# Designing a minibinder against a PTS EIIA type-2 domain-containing protein

Target, from Fusobacteriaceae: MKFSSYLNPDYIFPCLEVKSKEEIIRTIVDKVAEDNKMVSEQKNEIIKNILKREEEISTCIGNGIFLPHTRMIDFSDFIIAVATVKNKLEAEIGGTNQTDDIKVVFLIISDVLKNKNLLKAMSAISKIALKNPEIIEKIKTATHEKQILELLSANDIEIEHKIIAEDVLSPEIKPARENDTLEEIAKRLIIEQKSALPVLREDGILLGEITERELIGFGMPEHLSLMSDLNFLTVGEPFEEYLINESTMTIKDIYRKDIKHLLIDKDTPIMEICFKMVYKGMHRLYVVNPKDNKYLGIINRSDIIKKVLHI

Starting minibinder: PTEAERVAQRVREVAARLSREDAQLIEIMAQTMLSQMRGAGLSDGDTAEALRGFLRLTQAYLAEQQRARQ

Predicted starting complex, target first:
């Protein structure tokens, strides 16, 4: 997605006269709050969080660029405000003992759940500073928000959108345990509308998966999957054992352990994920830490479609 | 439109003959190739050639799926 697509001309403020980083932050957040209800409602907490983060280490990165930012709980927006500073204002460059004059400010407010967008936006701004410093020089002297928007749009940078497994996984699924009953698992698959649940050890190591197939297979007589035509009449009702035992029997001997082909790590590229789902016929993938096989999340086809296509 | 964009559109047209979920995932793959190759500085011609390889893969997959239905 293009960096300029995150810009709103109502959040571009050229030629500010400000005496400190704190005044920059307060001024910009106050102005954004005039046109954004969510910012207005959380204004004081936003300012407090940005100032706290800035105290830990300066977000001045050189070339006159200042990147005050925060992540907010219950903030369903992603805001980039741009400002320029008319007066001379010296500040320390983060991680150094060198100083720089603040001239261009990118103030970013993000949701805690969209942390990747924050990091990608900051990386894009740093890339502009390194590869196209002439754009930054022109922005420093701009007098109108349209000039700044045009400069950033005309020399637009693709926010590098290397979508990986971590970006599309679903972490909120409560996993199954070996001692969960068939009834509990069946109810969860139905109620949560899930095709599968990961089965975890107490320490979070992925042991396998349980699906409707394993539940139905448990209730079927052993011979139905192997029968020739005539022996099905000699077995009991297909689900009788399931119906009698579902509230007391556990999934311990039922869940599927042979799932190595479904495992990926958090850095697996979206191309590989989609390839496996289409051309290898996989309906889901489990994201694990490769060093210890601890479970990080599940990816279904619908997760990819919703999170990548925004449908 | 660029040559790469025309080839990506051809991939979508072939993928539309697959299941809805397959077509959607193939669209993500085609857009990912287009975006990442351009971001890496590949020419339109080089990007289009890679997408033609993906088109051939998609066509072969469609043929396989059609045989499985018979």
């Amino acid at each position: 997605m293009k960096f300029s697509s995150y810009l709103n001309p109502d959040y571009i403020f050229p030629c500010l006269e400000v005496k400190s980083k704190e005044e920059i932050i307060r001024t910009i957040v106050d102005k954004v709050a005039e046109d954004n209800k969510m910012v207005s409602e959380q204004k004081n907490e936003i300012i407090k969080n940005i100032l706290k983060r800035e105290e830990e280490i300066s977000t001045c990165i050189g070339n006159g660029i200042f990147l005050p930012h925060t992540r907010m709980i219950d903030f369903s927006d992603f805001i980039i405000a741009v400002a320029t500073v008319k007066n001379k204002l010296e500040a320390e460059i983060g991680g150094t003992n060198q100083t720089d004059d603040i001239k261009v400010v990118f103030l970013i407010i993000s949701d805690v759940l969209k942390n990747k967008n924050l990091l990608k936006a900051m990386s894009a701004i740093s890339k502009i500073a390194l590869k196209n410093p002439e754009i930054i020089e022109k922005i420093k002297t701009a007098t109108h928000e349209k000039q700044i928007l045009e400069l950033l749009s005309a020399n637009d940078i693709e926010i590098e959108h290397k979508i990986i497994a971590e970006d599309v996984l679903s972490p909120e699924i409560k996993p199954a345990r070996e001692n969960d009953t068939l009834e509990e698992i069946a109810k969860r698959l139905i109620i949560e509308q899930k095709s599968a649940l990961p089965v975890l050890r107490e320490d979070g190591i992925l042991l396998g998966e349980i699906t409707e197939r394993e539940l139905i297979g448990f209730g079927m007589p052993e011979h139905l999957s192997l029968m020739s035509d005539l022996n099905f009449l000699t077995v009991g009702e297909p689900f009788e054992e399931y119906l009698i035992n579902e509230s007391t029997m556990t999934i311990k001997d039922i869940y599927r352990k042979d799932i190595k082909h479904l495992l990926i790590d958090k850095d697996t590229p979206i191309m590989e994920i989609c390839f496996k789902m289409v051309y290898k016929g996989m309906h889901r993938l489990y994201v694990v830490n490769p060093k210890d096989n601890k479970y990080l999340g599940i990816i279904n086809r619908s997760d990819i479609i919703k999170k990548v296509l925004h449908i | 439109p660029t040559e790469a964009e025309r080839v990506a559109q051809r991939v979508r047209e072939v993928a539309a003959r697959l299941s809805r979920e397959d077509a959607q995932l193939i669209e993500i793959m085609a857009q990912t190739m287009l975006s990442q190759m351009r971001g890496a500085g590949l020419s339109d011609g080089d990007t289009a050639e890679a997408l033609r390889g993906f088109l051939r893969l998609t066509q072969a997959y469609l043929a396989e799926q059609q045989r499985a239905r018979q």

The structures and changes in binding described here are predicted, not measured.

## Helix 3 and the surrounding positions

Problem: Taking the starting binder as the baseline, what does the swap p.Tyr61Ile do to the predicted interaction with the target?

Solution: It loosens it greatly. Binder Tyr61, on helix 3, packs against target Val278 and Tyr279 and hydrogen-bonds to the Val278 backbone. With isoleucine, no reliable pose emerges, perhaps because a short, branched side chain cannot replace the aromatic ring.

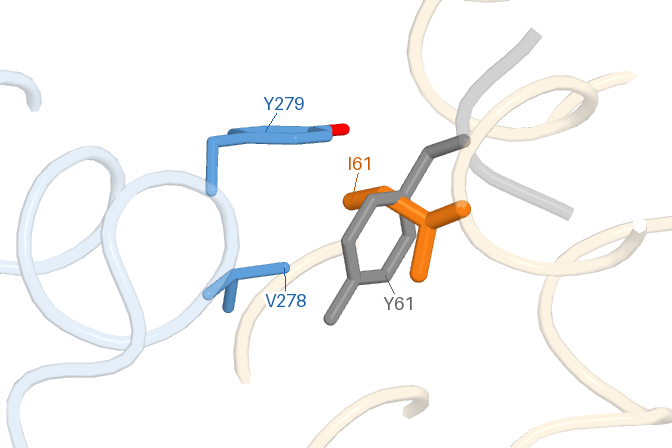
Binder p.Tyr61Ile beside target Val278 and Tyr279, with the old side chain gray, the new one orange and target residues blue. The close-ups each come from a single predicted structure, whose polar contacts are dashed; a bond that most other predictions lack is treated as absent in the text.

Problem: Do p.Val11Ile, p.Arg17Gln, p.Gln36Glu and p.Thr58Asn together compromise predicted binding?

Solution: Yes, severely. In the baseline, binder Val11 and Arg17 make no lasting target contact, Gln36 grazes target His161 and Lys162, and Thr58 hydrogen-bonds to target Tyr279. The variant's placement is uncertain, and no single swap can be blamed.

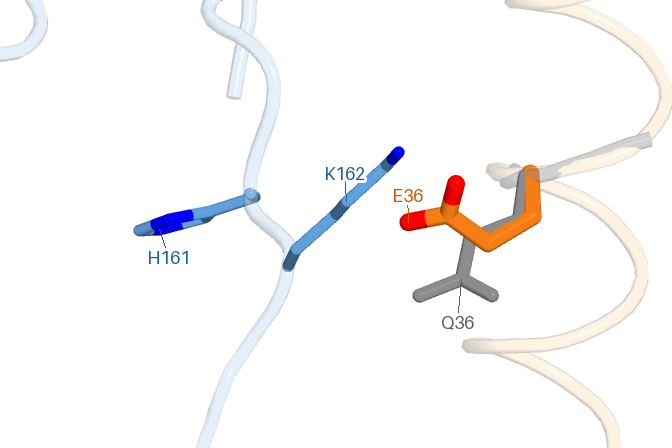
Binder p.Gln36Glu near target His161 and Lys162, overlaid on the baseline pose.

Problem: Were the binder to carry p.Ile28Met, p.Ser35Trp, p.Gln36Glu and p.Tyr61Leu, how would it fare?

Solution: Likely far worse than the baseline. Binder Ile28, on helix 2, normally nestles against target Cys274, Ile304, Val308 and Leu309, while Ser35 and Gln36 are peripheral. No dependable pose remains. Losing the Tyr61 ring might suffice, though the other swaps could contribute.

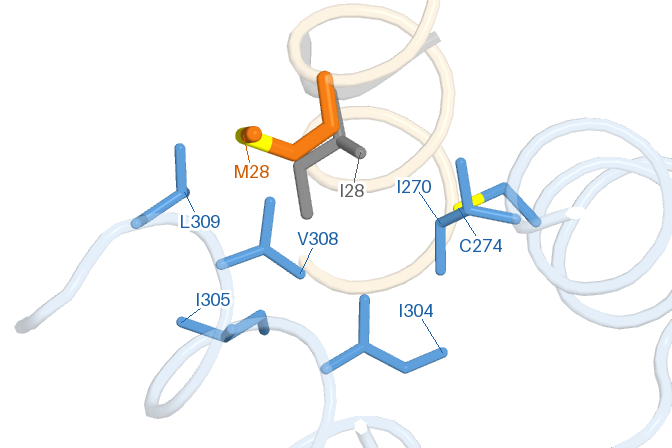
Binder p.Ile28Met among target Cys274, Ile304, Val308 and Leu309, overlaid on the baseline pose.

Problem: Does p.Thr47Ile reduce the binder's predicted affinity?

Solution: No, it raises it, and Ile47 enters the baseline. Neither side chain at this helix 3 position touches the target consistently, so contacts do not explain the gain. Isoleucine suits helices better than threonine and may steady the fold.

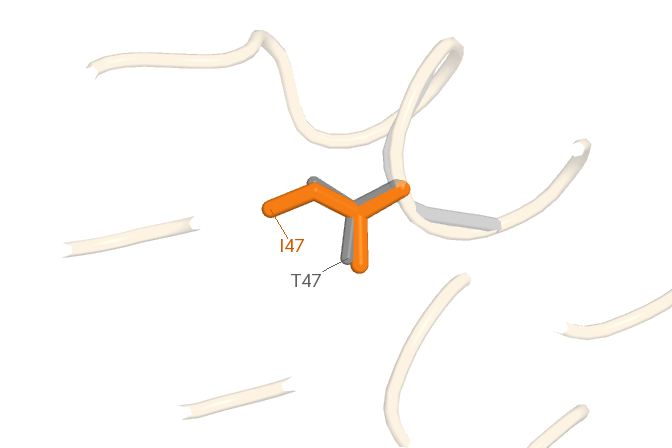
Binder p.Thr47Ile, with the old binder overlaid on the new pose and no target residue near enough to draw.

## The face of helix 2

Problem: What do p.Glu21Lys, p.Leu25Ile, p.Gln36Arg and p.Leu57His do to the modelled interaction?

Solution: They loosen it sharply, leaving no trustworthy pose. Binder Glu21 lies against target Arg301 and Ile305, Leu25 against target Val278, Arg301 and Ile304, and Leu57 against target Phe275 and Tyr279. Gln36 skims target Lys162. New positive charges beside arginine and lysine could be repelled, but the swaps are not separated.

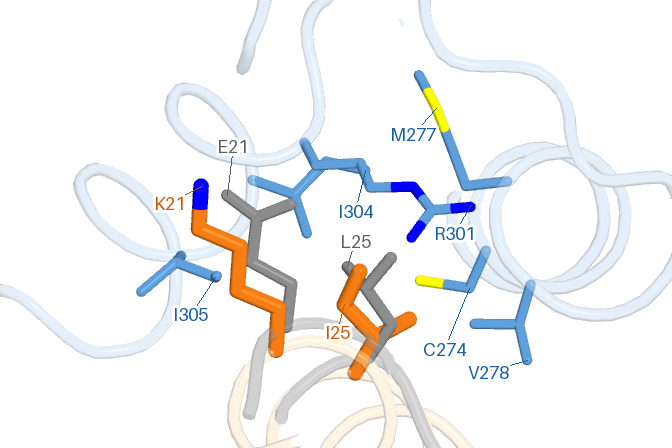
Binder p.Leu25Ile and p.Glu21Lys facing target Val278, Arg301, Ile304 and Ile305.

Problem: Do p.Gln24Asn, p.Gln36Leu, p.Phe54Met and p.Thr58Asp compromise predicted binding?

Solution: Yes, heavily, and the pose becomes uncertain. Binder Gln24 reaches target Ile305 and Leu309, which the shorter asparagine may miss. Binder Phe54 and Thr58 both meet target Tyr279, so this variant also removes a ring and adds a charge there. Any of these changes could matter.

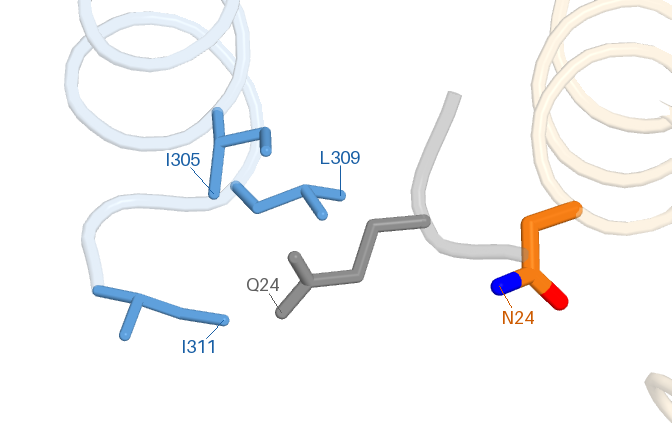
Binder p.Gln24Asn near target Ile305, Leu309 and Ile311, overlaid on the baseline pose.

Problem: How would a binder carrying p.Glu21Gln, p.Gln24Arg, p.Met29Leu and p.Gly39Ala fare?

Solution: Likely much worse, with no convincing pose. Binder Met29 spans target Met271, Cys274, Phe275 and Tyr279, a surface that branched leucine may fit poorly. The swaps at 21 and 24 also make the binder more positive near target Arg301, while Gly39 only brushes the target. The individual effects are unknown.

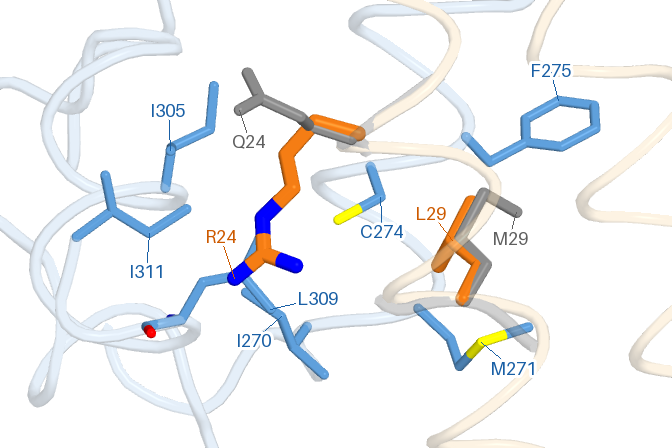
Binder p.Met29Leu and p.Gln24Arg against target Met271, Cys274, Phe275, Ile305 and Leu309, overlaid on the baseline pose.

## The loop and helix 3

Problem: Does p.Leu42Ala reduce predicted affinity?

Solution: No, it leaves it about as is, and the baseline keeps leucine. Neither side chain at this loop position holds a target contact, so the extra bulk seems dispensable.

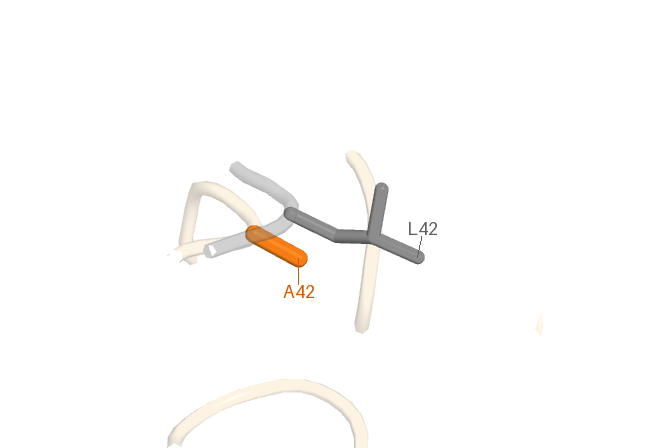
Binder p.Leu42Ala, with no target residue close enough to show.

Problem: What does p.Leu57Phe do to the computed interaction?

Solution: It loosens it drastically. Binder Leu57 rests on target Phe275 and Tyr279, but phenylalanine yields no credible pose despite also being hydrophobic. A rigid ring may not fit here, consistent with the earlier variant containing His57.

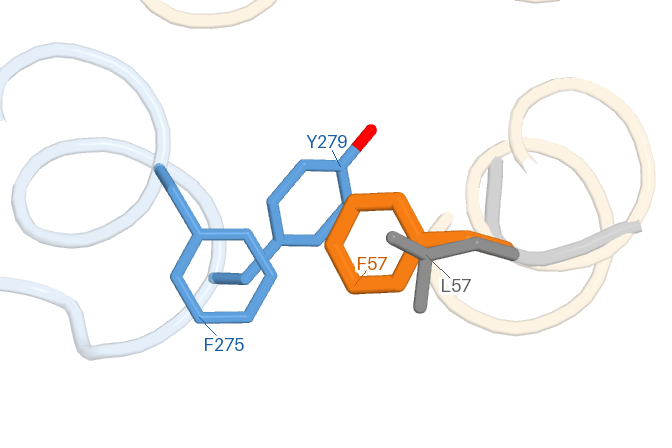
Binder p.Leu57Phe beside target Phe275 and Tyr279, overlaid on the baseline pose.

Problem: Does p.Thr58Asn alone compromise predicted binding?

Solution: No, it is an improvement, and Asn58 joins the baseline. Like threonine, it hydrogen-bonds to target Tyr279. Elsewhere, binder Leu25 gains packing on target Cys274 and Met29 on target Val278, while Glu21 loses packing on target Arg301 and Ile26 on target Tyr279. The amide may let the helices settle differently. This swap also appeared in an earlier losing variant, so a group's outcome need not apply to each member.

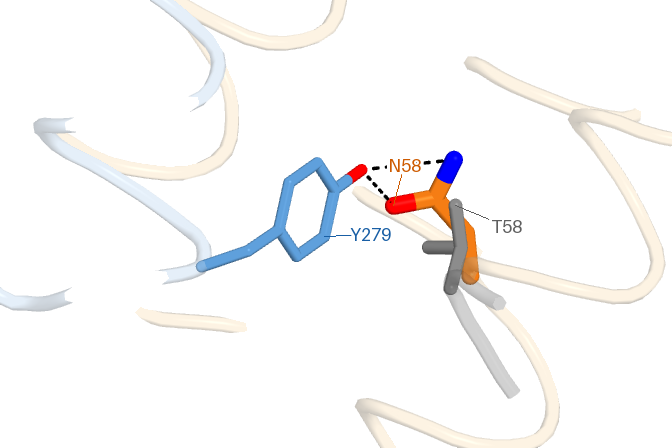
Binder p.Thr58Asn next to target Tyr279.

## The hydrophobic patch and its rim

Problem: Were the binder to carry p.Asp22Asn, p.Gln24Val, p.Ile28Val and p.Met33Leu, how would it fare?

Solution: Likely far worse, with its placement unresolved. Binder Asp22 forms a salt bridge with target Arg301 that neutral asparagine cannot make. The other swaps shorten side chains touching target Ile305, Cys274, Val308, Leu309 and Met271. Lost charge and looser packing are both plausible causes.

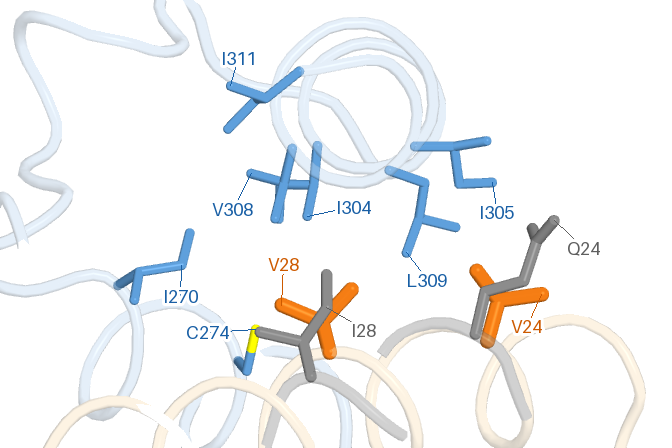
Binder p.Ile28Val and p.Gln24Val facing target Cys274, Ile305, Val308 and Leu309.

Problem: Does p.Tyr61Asn reduce predicted affinity?

Solution: Yes, greatly. Binder Asn61 still touches target Tyr279 but loses both the packing on target Val278 and the hydrogen bond to its backbone. Binder Met29 also leaves Val278. A small amide apparently cannot cover the surface the ring does.

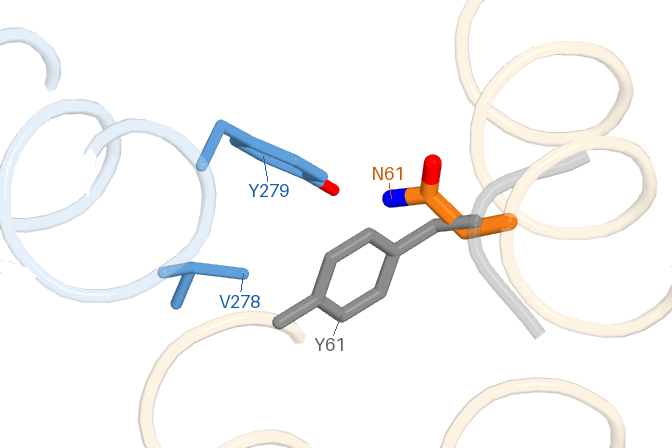
Binder p.Tyr61Asn beside target Val278 and Tyr279.

Problem: What do p.Leu25Asp, p.Ile28Val, p.Gly39Ser and p.Tyr61Gln do to the modelled interaction?

Solution: They loosen it severely, and no firm pose is found. Binder Leu25 sits among target Cys274, Met277, Val278, Arg301 and Ile304, mostly nonpolar surroundings where aspartate would probably be costly to bury. With Ile28 trimmed and Tyr61 replaced too, the cause stays open.

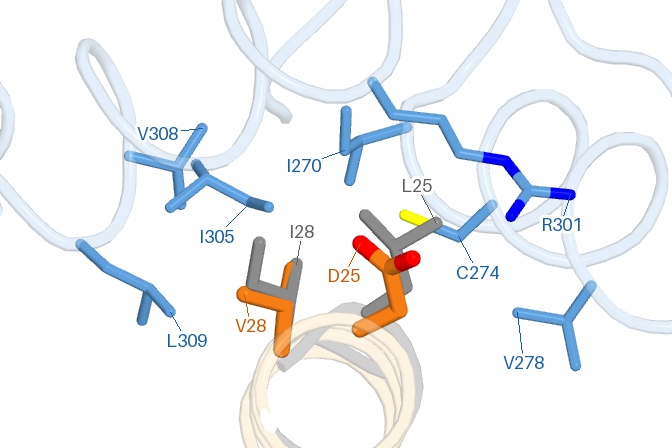
Binder p.Leu25Asp and p.Ile28Val near target Cys274, Val278, Arg301 and Val308, overlaid on the baseline pose.

Problem: Does p.Met29Arg compromise predicted binding?

Solution: Yes, markedly. Binder Met29 lies across target Met271, Cys274, Phe275, Val278 and Tyr279, whereas arginine gives no reliable pose. This patch offers no negative charge to pair with, and it appears to prefer methionine's flexible, nonpolar chain.

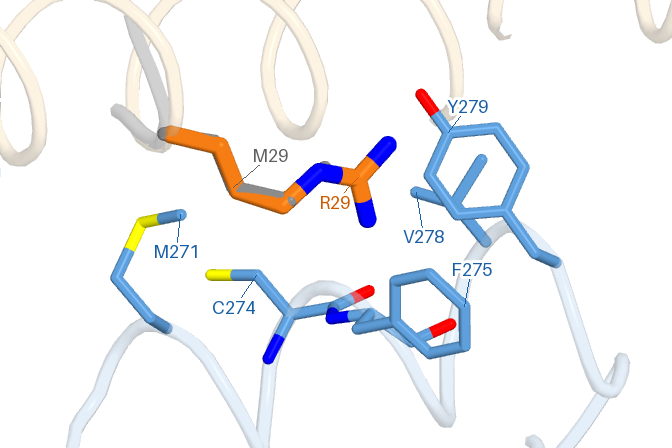
Binder p.Met29Arg among target Met271, Cys274, Phe275, Val278 and Tyr279, overlaid on the baseline pose.

## Positions across the helices

Problem: How would a binder carrying p.Val11Thr, p.Arg17Gln, p.Ala30Leu and p.Gln31Glu fare?

Solution: Likely better than the baseline, and all four swaps are kept. None of these positions on helices 1 and 2 has a steady target contact before or after, and binder Leu25 actually loses its packing on target Cys274. Contacts do not explain the gain, and no single swap can take credit.

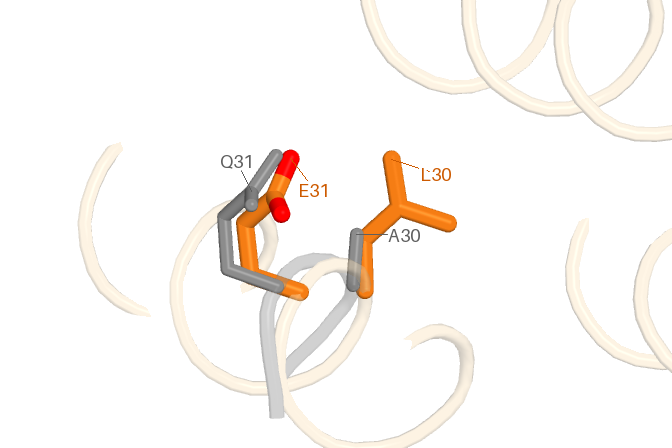
Binder p.Gln31Glu and p.Ala30Leu, with no target residue within drawing range.

Problem: Does p.Tyr61Arg reduce predicted affinity?

Solution: Yes, by a wide margin. Yet binder Arg61 keeps the hydrogen bond to the target Val278 backbone and the packing on Val278 and Tyr279. Binder Leu25 gains target Cys274 and Met277, while Glu21, Met29 and Asn58 lose packing on target Ile305, Val278 and Tyr279, respectively. The hydrogen bond is evidently not enough, which suggests that tyrosine's neutral ring matters.

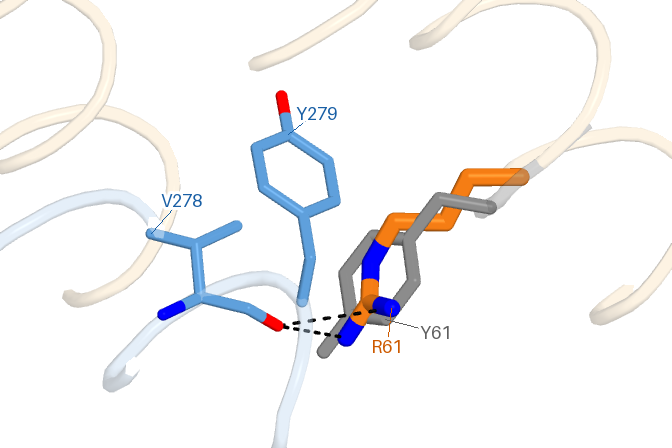
Binder p.Tyr61Arg against target Val278 and Tyr279.

Problem: What do p.Gln24Met, p.Leu25Glu, p.Ile26Phe and p.Tyr61Ile do to the computed interaction?

Solution: They loosen it greatly, leaving the pose in doubt. Binder Leu25, Ile26 and Tyr61 all pack against target Val278, and the variant gives them a charge, extra bulk and a lost ring, respectively. Since p.Tyr61Ile was very unfavorable alone, little can be concluded about the other swaps.

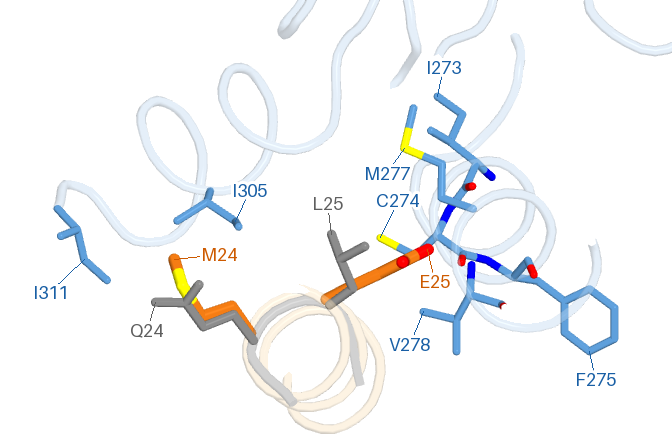
Binder p.Leu25Glu and p.Gln24Met near target Met277, Val278 and Ile305, overlaid on the baseline pose.

## What the target wants

The best design carries p.Val11Thr, p.Arg17Gln, p.Ala30Leu, p.Gln31Glu, p.Thr47Ile and p.Thr58Asn. Its interface is confidently modelled, and it is predicted to bind far better than the starting binder.

Final minibinder: PTEAERVAQRTREVAAQLSREDAQLIEIMLETMLSQMRGAGLSDGDIAEALRGFLRLNQAYLAEQQRARQ

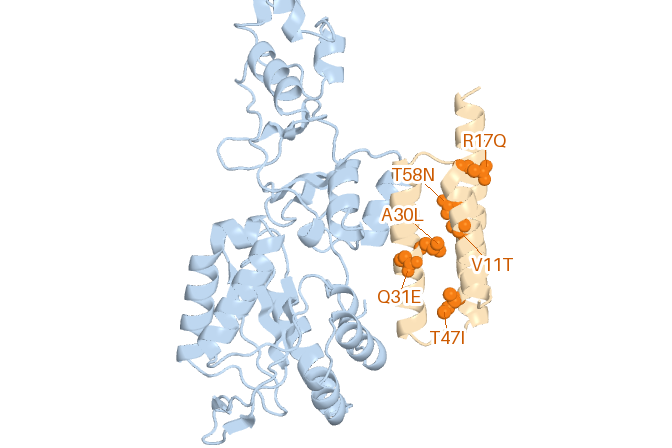
The final complex, with the target pale blue, the binder pale orange and side chains that differ from the start as orange spheres.

The predictions favor nonpolar side chains at binder positions 25, 26, 28, 29 and 33, covering target Met271, Cys274, Phe275, Val278, Ile304, Val308 and Leu309. At the rim, the best design keeps Glu21 and Asp22 in salt bridges with target Arg301, and Gln24 against target Ile305 and Leu309. Apart from Met29, these positions were changed only in groups, so their individual needs are less certain.

Around target Tyr279, the predictions favor binder Phe54, an aliphatic Leu57, a neutral, hydrogen-bonding Asn58 and, most clearly, an aromatic Tyr61. They argue against replacing Tyr61, putting a ring at 57 or bringing charge into the hydrophobic patch. Positions away from the target are worth exploring, since every retained swap except p.Thr58Asn lies there.